# Fitting a nanobody to the SKAP1 PH domain

A tyrosine stands out from one strand of the PH domain of human Src kinase-associated phosphoprotein 1 (SKAP1), offering a binder both a ring to lean against and a hydroxyl for hydrogen bonding.

The target sequence: NVIKQGYLEKKSKDHSFFGSEWQKRWCVVSRGLFYYYANEKSKQPKGTFLIKGYGVRMAPHLRRDSKKESCFELTSQDRRSYEFTATSPAEARDWVDQISFLLK

The starting nanobody: QWQLVESGGGLVQAGGSLRLSCTASGFTLSGKLSAWYRQTAGNEREWVAFIFNEDNLEYAKSVKGRFTISRDNAKNTVYLQMNSLKPEDTAVYYCATIKPSPSGGVTEHWGQGTPVTVSS

Predicted starting complex, target first:
């Protein structure tokens, strides 16, 4: 019951406002959960979160380079944000659309 | 055989506390996501809290600050400490364990539920 999966770059939690780092992650959305793994062979995710309660949107403000149109984010008023760069603008839109549909 | 067994539910006065336990047998909780859900009559199951590890845990807005999820890997048990209970916390509470898969599939195990009643 995987809704969507694929490689994304995920913005690092450990960096401050000034020093964020994008890291390649195998990402999976299934049964209302978003999982991210170091790669698709990893047995254990690096982390996971419930998508319920988040908003999802395209987020070109996250980057200043040519990949800005491939960025999207999940935000919440009371939980940490998650920021991603997809492989293309079309792929980012698909992630946003698929997650938006699950949130309705 | 794979089992999740919840315990610790019961009747409690508003403002009181309960500690729910969920013990796994036949598999280990370490490395898996554990979650608590609750369900009231006529409604869908509602997520309450989950824990993957000490750095990756979250709470529903309605319980944040009042409930604490934790896991004791040596006892193969996940807990939900429920403080400052309100009548709207009345529900059957379910433990769930989710085994992540690198290929994107997941396996879910659910407990049978433990009822909690909070009286005014």
């Amino acid at each position: 019951n995987v809704i969507k999966q694929g490689y994304l770059e995920k913005k690092s939690k450990d960096h401050s406002f000034f020093g964020s780092e994008w890291q390649k992650r195998w990402c999976v959305v299934s049964r209302g959960l978003f999982y991210y793994y170091a790669n698709e062979k990893s047995k254990q995710p690096k982390g996971t979160f419930l998508i319920k309660g988040y908003g999802v949107r395209m987020a070109p403000h996250l980057r200043r380079d040519s990949k800005k149109e491939s960025c999207f984010e999940l935000t919440s008023q009371d939980r940490r944000s998650y920021e991603f760069t997809a492989t293309s603008p079309a792929e980012a839109r698909d992630w946003v659309d698929q997650i938006s549909f699950l949130l309705k | 055989q794979w089992q999740l067994v919840e315990s610790g539910g019961g009747l409690v006065q508003a403002g009181g506390s309960l500690r729910l336990s969920c013990t796994a047998s036949g598999f280990t909780l370490s490395g898996k996501l554990s979650a608590w859900y609750r369900q009231t009559a006529g409604n869908e199951r509602e997520w309450v809290a989950f824990i993957f590890n000490e750095d990756n845990l979250e709470y529903a807005k309605s319980v944040k600050g009042r409930f604490t999820i934790s896991r004791d890997n040596a006892k193969n048990t996940v807990y939900l400490q429920m403080n400052s209970l309100k009548p709207e916390d009345t529900a059957v509470y379910y433990c769930a364990t989710i085994k992540p898969s690198p290929s994107g599939g997941v396996t879910e195990h659910w407990g049978q539920g433990t009822p909690v009643t909070v009286s005014s």

Numbering is sequential along each chain, not by an antibody scheme, making that tyrosine the target's Y35. Each candidate mutates the working design, the best nanobody so far, in its CDR2 or CDR3 binding loops. All structures and outcomes here are computed predictions, untested in the lab.

## 1. What does N53D/P102S do?

N53D/P102S is predicted to bind more weakly than the start. The binder's N53 has no lasting target contact, while its P102 makes a backbone hydrogen bond to target W26. The candidate cannot be placed reliably, so neither the added charge nor the lost proline can be singled out.

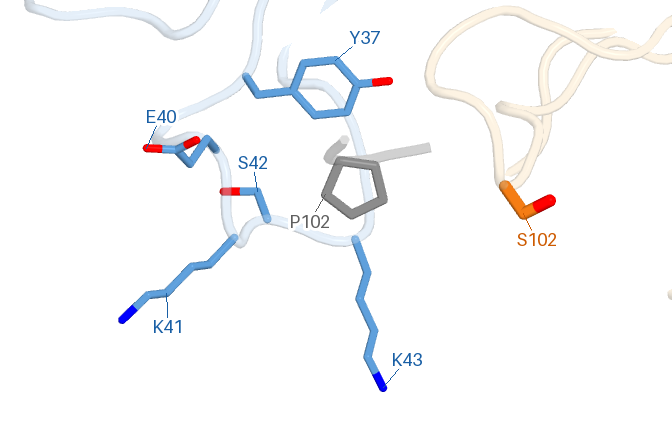
P102S, overlaid on the earlier pose, with the old side chain gray, the new one orange and target residues including Y37 and E40 blue. Each close-up shows one of several predicted models, with close polar atoms joined by dashes; the text counts only contacts that most of the models share.

## 2. How does S101R fare?

S101R also weakens predicted binding. The serine, in CDR3, hydrogen-bonds to target Y37 through the backbone. Arginine could in principle do likewise, but its placement is uncertain and the contacts leave the loss unexplained.

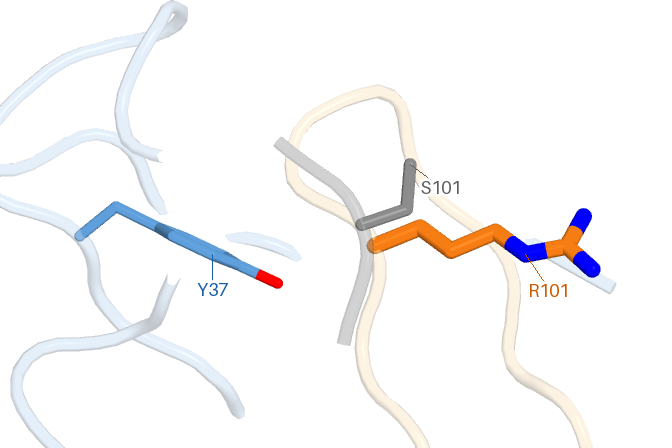
S101R beside target Y37.

## 3. What comes of F52W/P102V?

With F52W/P102V, predicted binding is about the same, and the starting design stays. In CDR2, tryptophan keeps phenylalanine's contacts with target P45 and T48, adding Q44 and a hydrogen bond to the P45 backbone. Valine retains the bond to target W26 and rests against W26, Y37 and E40. Extra contacts need not mean a better design.

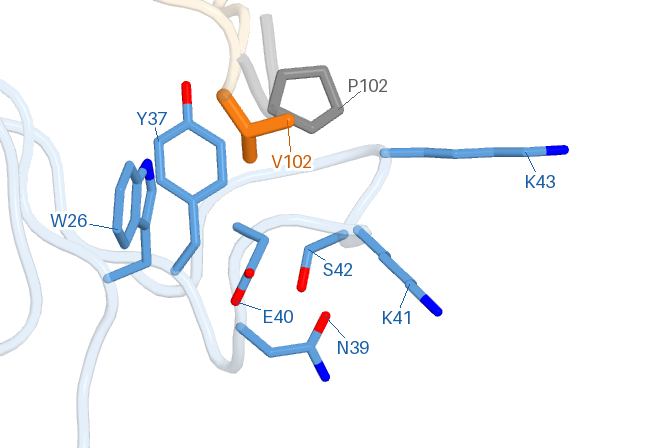
P102V among target W26, Y37 and E40.

## 4. What about P100L?

P100L is predicted to bind more tightly and becomes the working design. Proline at this CDR3 position touches target Y35 and P45, whereas leucine here touches only Y35. Its larger, more adaptable hydrophobic side chain may fit the ring better, or removing proline may relax the loop.

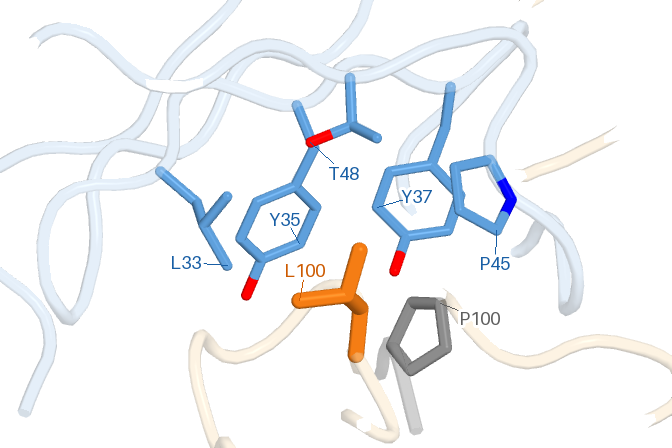
P100L with target Y35, Y37 and P45.

## 5. Where does F52V/P102I lead?

F52V/P102I is predicted to bind far more weakly. In the working design, F52 lies against target P45, while P102 bonds to target W26 and touches Y37 and E40. Both replacements branch close to the backbone and might disturb these fits, but no dependable pose shows how.

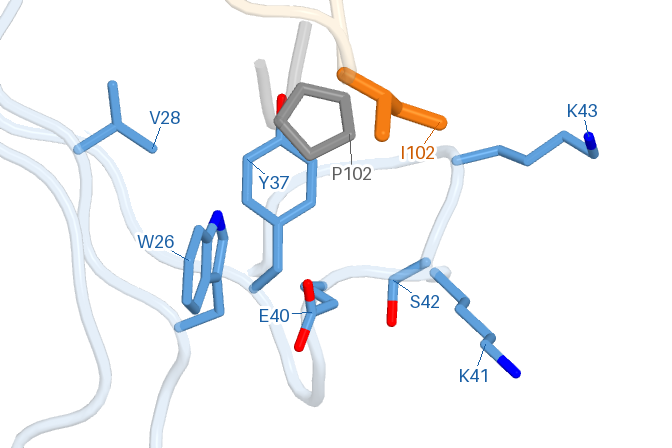
P102I, overlaid on the earlier pose, near target W26, Y37 and E40.

## 6. How does S101R/V106N fare?

S101R/V106N tightens predicted binding, and both mutations carry forward. Arginine preserves the backbone hydrogen bonds that serine now makes to target Y35 and Y37. Further along CDR3, valine's contact with target R31 gives way to a hydrogen bond from asparagine to Y35.

That bond is a tempting explanation, since S101R alone fared poorly. However, that candidate lacked L100, so the credit stays with the pair.

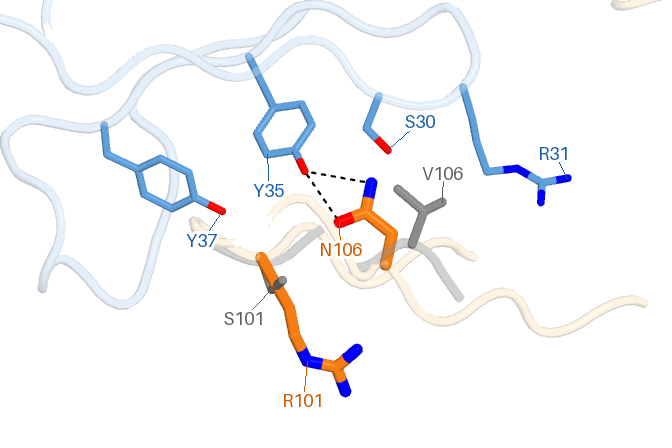
S101R/V106N with target R31, Y35 and Y37.

## 7. What does I98L do?

I98L is expected to bind much more weakly. The CDR3 isoleucine only grazes the target's L33, yet its isomer leaves the complex without a reliable arrangement. Direct contacts do not explain this, though I98 may support the loop's shape.

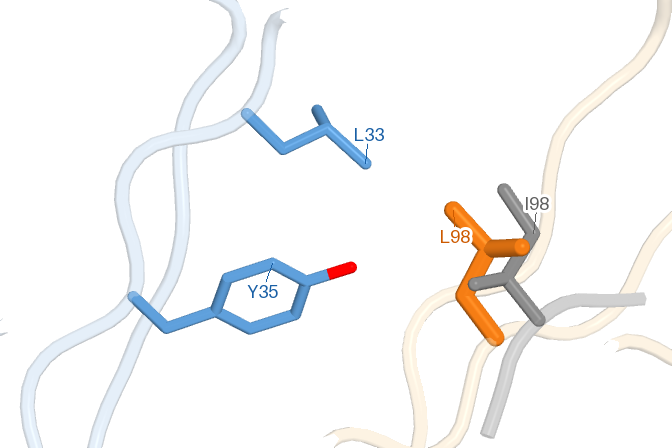
I98L near target L33 and Y35.

## 8. What comes of P102L/N106M?

Predicted binding is far weaker with P102L/N106M. Neither new residue holds a stable contact, so the hydrogen bonds from these positions to target W26 and Y35 disappear.

The nanobody shifts, separating its L33 from target L33, its F50 from target L50 and its K64 from target D78. New contacts with target G47 and Y82 apparently fail to compensate.

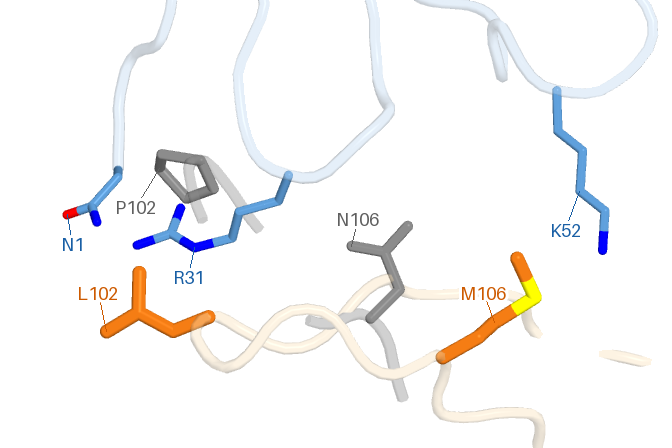
P102L/N106M, with the old binder overlaid on the new pose, near target N1, R31 and K52.

## 9. What about P102M/S103Y?

P102M/S103Y is predicted to bind much more weakly. It replaces the proline beside target W26 and Y37 and enlarges a serine that just brushes target I3 and Q5. Lost rigidity or added bulk could be responsible, but the pose is too uncertain to tell.

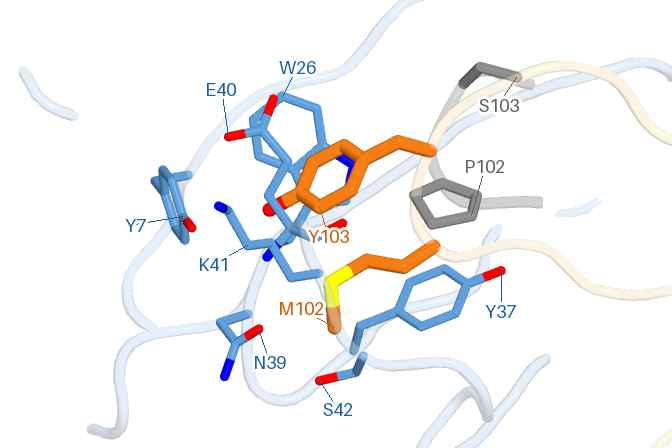
P102M/S103Y, overlaid on the earlier pose, near target Y7, W26 and Y37.

## 10. Where does S103K/G104I lead?

S103K/G104I sharply weakens predicted binding and yields no trustworthy pose. Binder S103 makes only glancing contact, but G104 has a backbone hydrogen bond to target S30. Glycine permits backbone angles that isoleucine resists, which may matter here, although the lysine could also contribute.

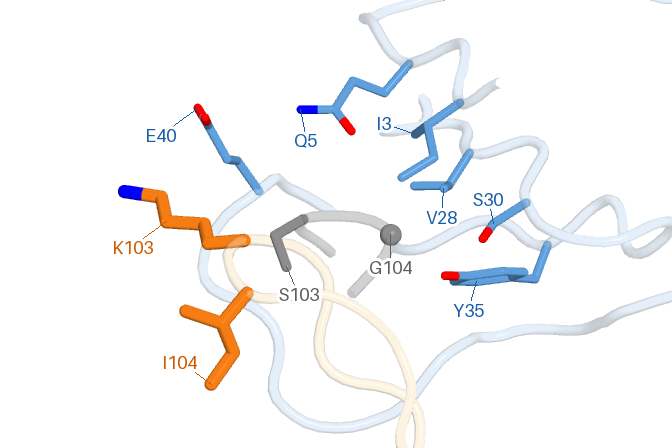
S103K/G104I, overlaid on the earlier pose, near target I3, Q5 and S30.

## 11. What does F52L/G105Y do?

F52L/G105Y is predicted to bind more tightly, and the working design takes on both mutations. Leucine keeps phenylalanine's contacts with target P45 and T48 and adds G47. Tyrosine reaches target I3, where glycine had no consistent partner.

Meanwhile, binder N56 trades its hydrogen bond and contact with target T48 for contact with G47, and binder L100 loses touch with T48. The new nonpolar contacts plausibly outweigh these losses, though each mutation's share is unknown.

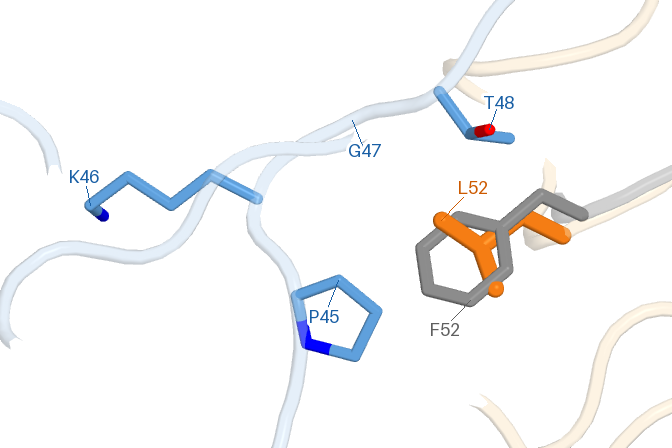
F52L beside target P45, G47 and T48.

## 12. How does L52P fare?

L52P leaves predicted binding far weaker. Leucine spans target P45, G47 and T48, whereas the proline candidate cannot be positioned with confidence. Proline has less reach and no backbone NH, so it may both shrink the contact and distort CDR2.

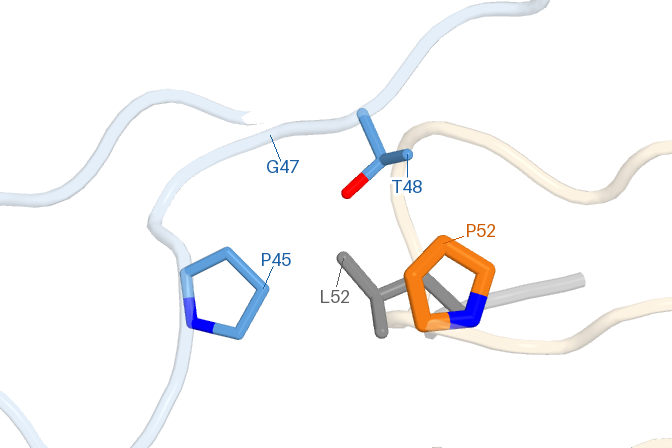
L52P beside target P45, G47 and T48.

## 13. What comes of N106I?

N106I is predicted to bind far more weakly, with no convincing pose. Isoleucine is close to asparagine in size, but its side chain cannot hydrogen-bond to target Y35. This lone mutation strengthens the case for a polar group here.

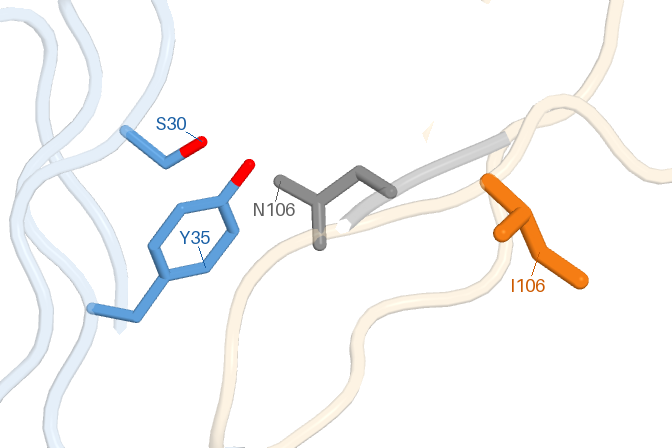
N106I near target S30 and Y35.

## 14. What about R101S/N106L?

Modelled binding weakens greatly with R101S/N106L. Serine keeps the backbone bonds to target Y35 and Y37, but leucine loses asparagine's bond to Y35 and merely skims target R31. Binder L100 also loses its backbone bond to Y37, and binder Y105 leaves target I3. This echoes N106I, though R101S may share the blame.

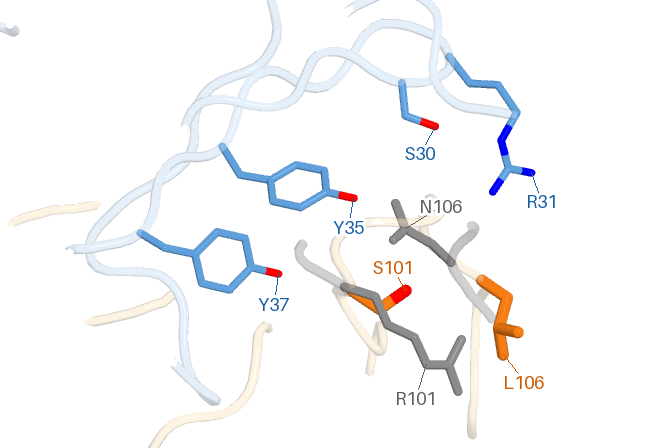
R101S/N106L with target R31, Y35 and Y37.

## 15. Where does P102R lead?

P102R is expected to bind much more weakly. Arginine retains proline's contacts, reaches target K41 and S42, and hydrogen-bonds to the backbones of E40 and S42. But the pose moves, and binder L100, G104 and Y105 lose their respective links to target Y37, S30 and I3. The local gain seems to cost the rest of CDR3 its fit.

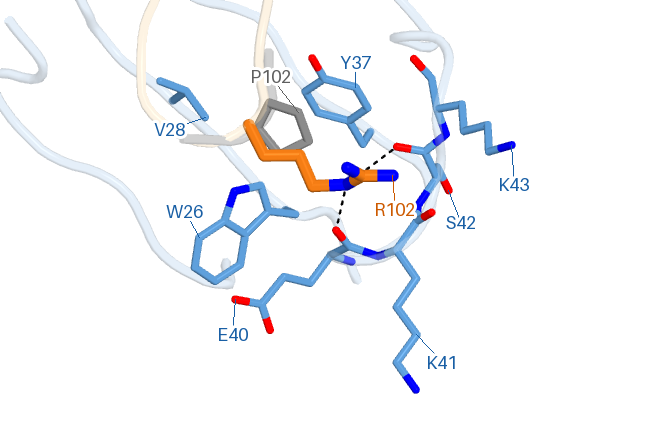
P102R among target W26, E40, K41 and S42.

## 16. What does L100P do?

The reversion L100P is predicted to bind far more weakly. Proline keeps the contact with target Y35 and the backbone bond to Y37 but loses P45, while binder N56 regains its bond to target T48. Leucine was preferred earlier even without touching P45, so fit against Y35 or loop geometry is the likelier explanation.

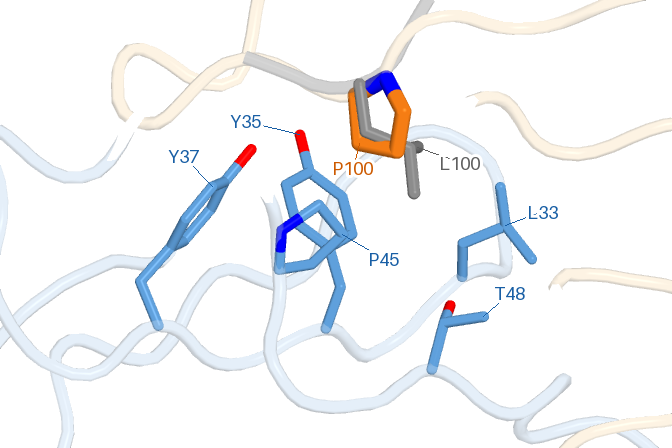
L100P with target Y35, Y37 and P45.

## What this target wants from a binder

The best design is candidate 11, which carries F52L/P100L/S101R/G105Y/V106N. It has a confidently modelled interface and is predicted to bind far more tightly than the start.

Its sequence: QWQLVESGGGLVQAGGSLRLSCTASGFTLSGKLSAWYRQTAGNEREWVAFILNEDNLEYAKSVKGRFTISRDNAKNTVYLQMNSLKPEDTAVYYCATIKLRPSGYNTEHWGQGTPVTVSS

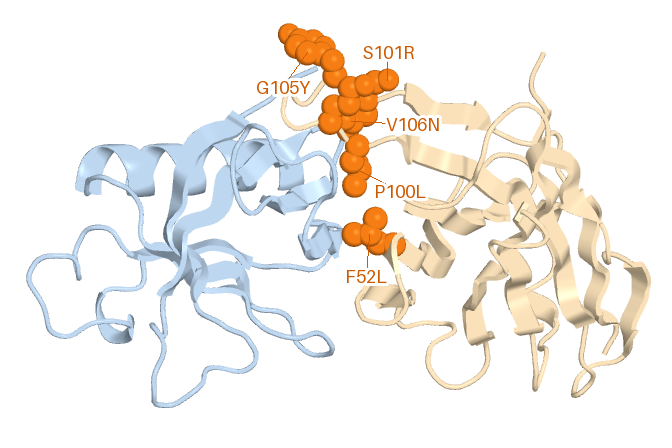
The final complex, with the target pale blue, the binder pale orange and side chains that differ from the start as orange spheres.

The predictions favor a CDR3 that uses both sides of target Y35's chemistry, with hydrophobic L100 against it and polar N106 hydrogen-bonding to it. Backbone bonds from binder positions 100 to 102 and G104 fasten the loop to target W26, S30, Y35 and Y37. An aromatic residue at 105 reaches target I3, although neither Y105 nor R101 shows a benefit in isolation.

Elsewhere, the favored design lays hydrophobic W47, F50 and L52 along the target stretch from P45 to L50, and its L33 against the target's L33. Acidic binder residues E58 and E108, never varied, form salt bridges with target R79 and R31.

The predictions argue against proline at binder positions 52 and 100, hydrophobic side chains at 106, leucine at 98, and enlarging 103 and 104 together. They favor keeping P102, since only a candidate with valine there breaks even. Added contacts appear useful only while CDR3 keeps its existing fit.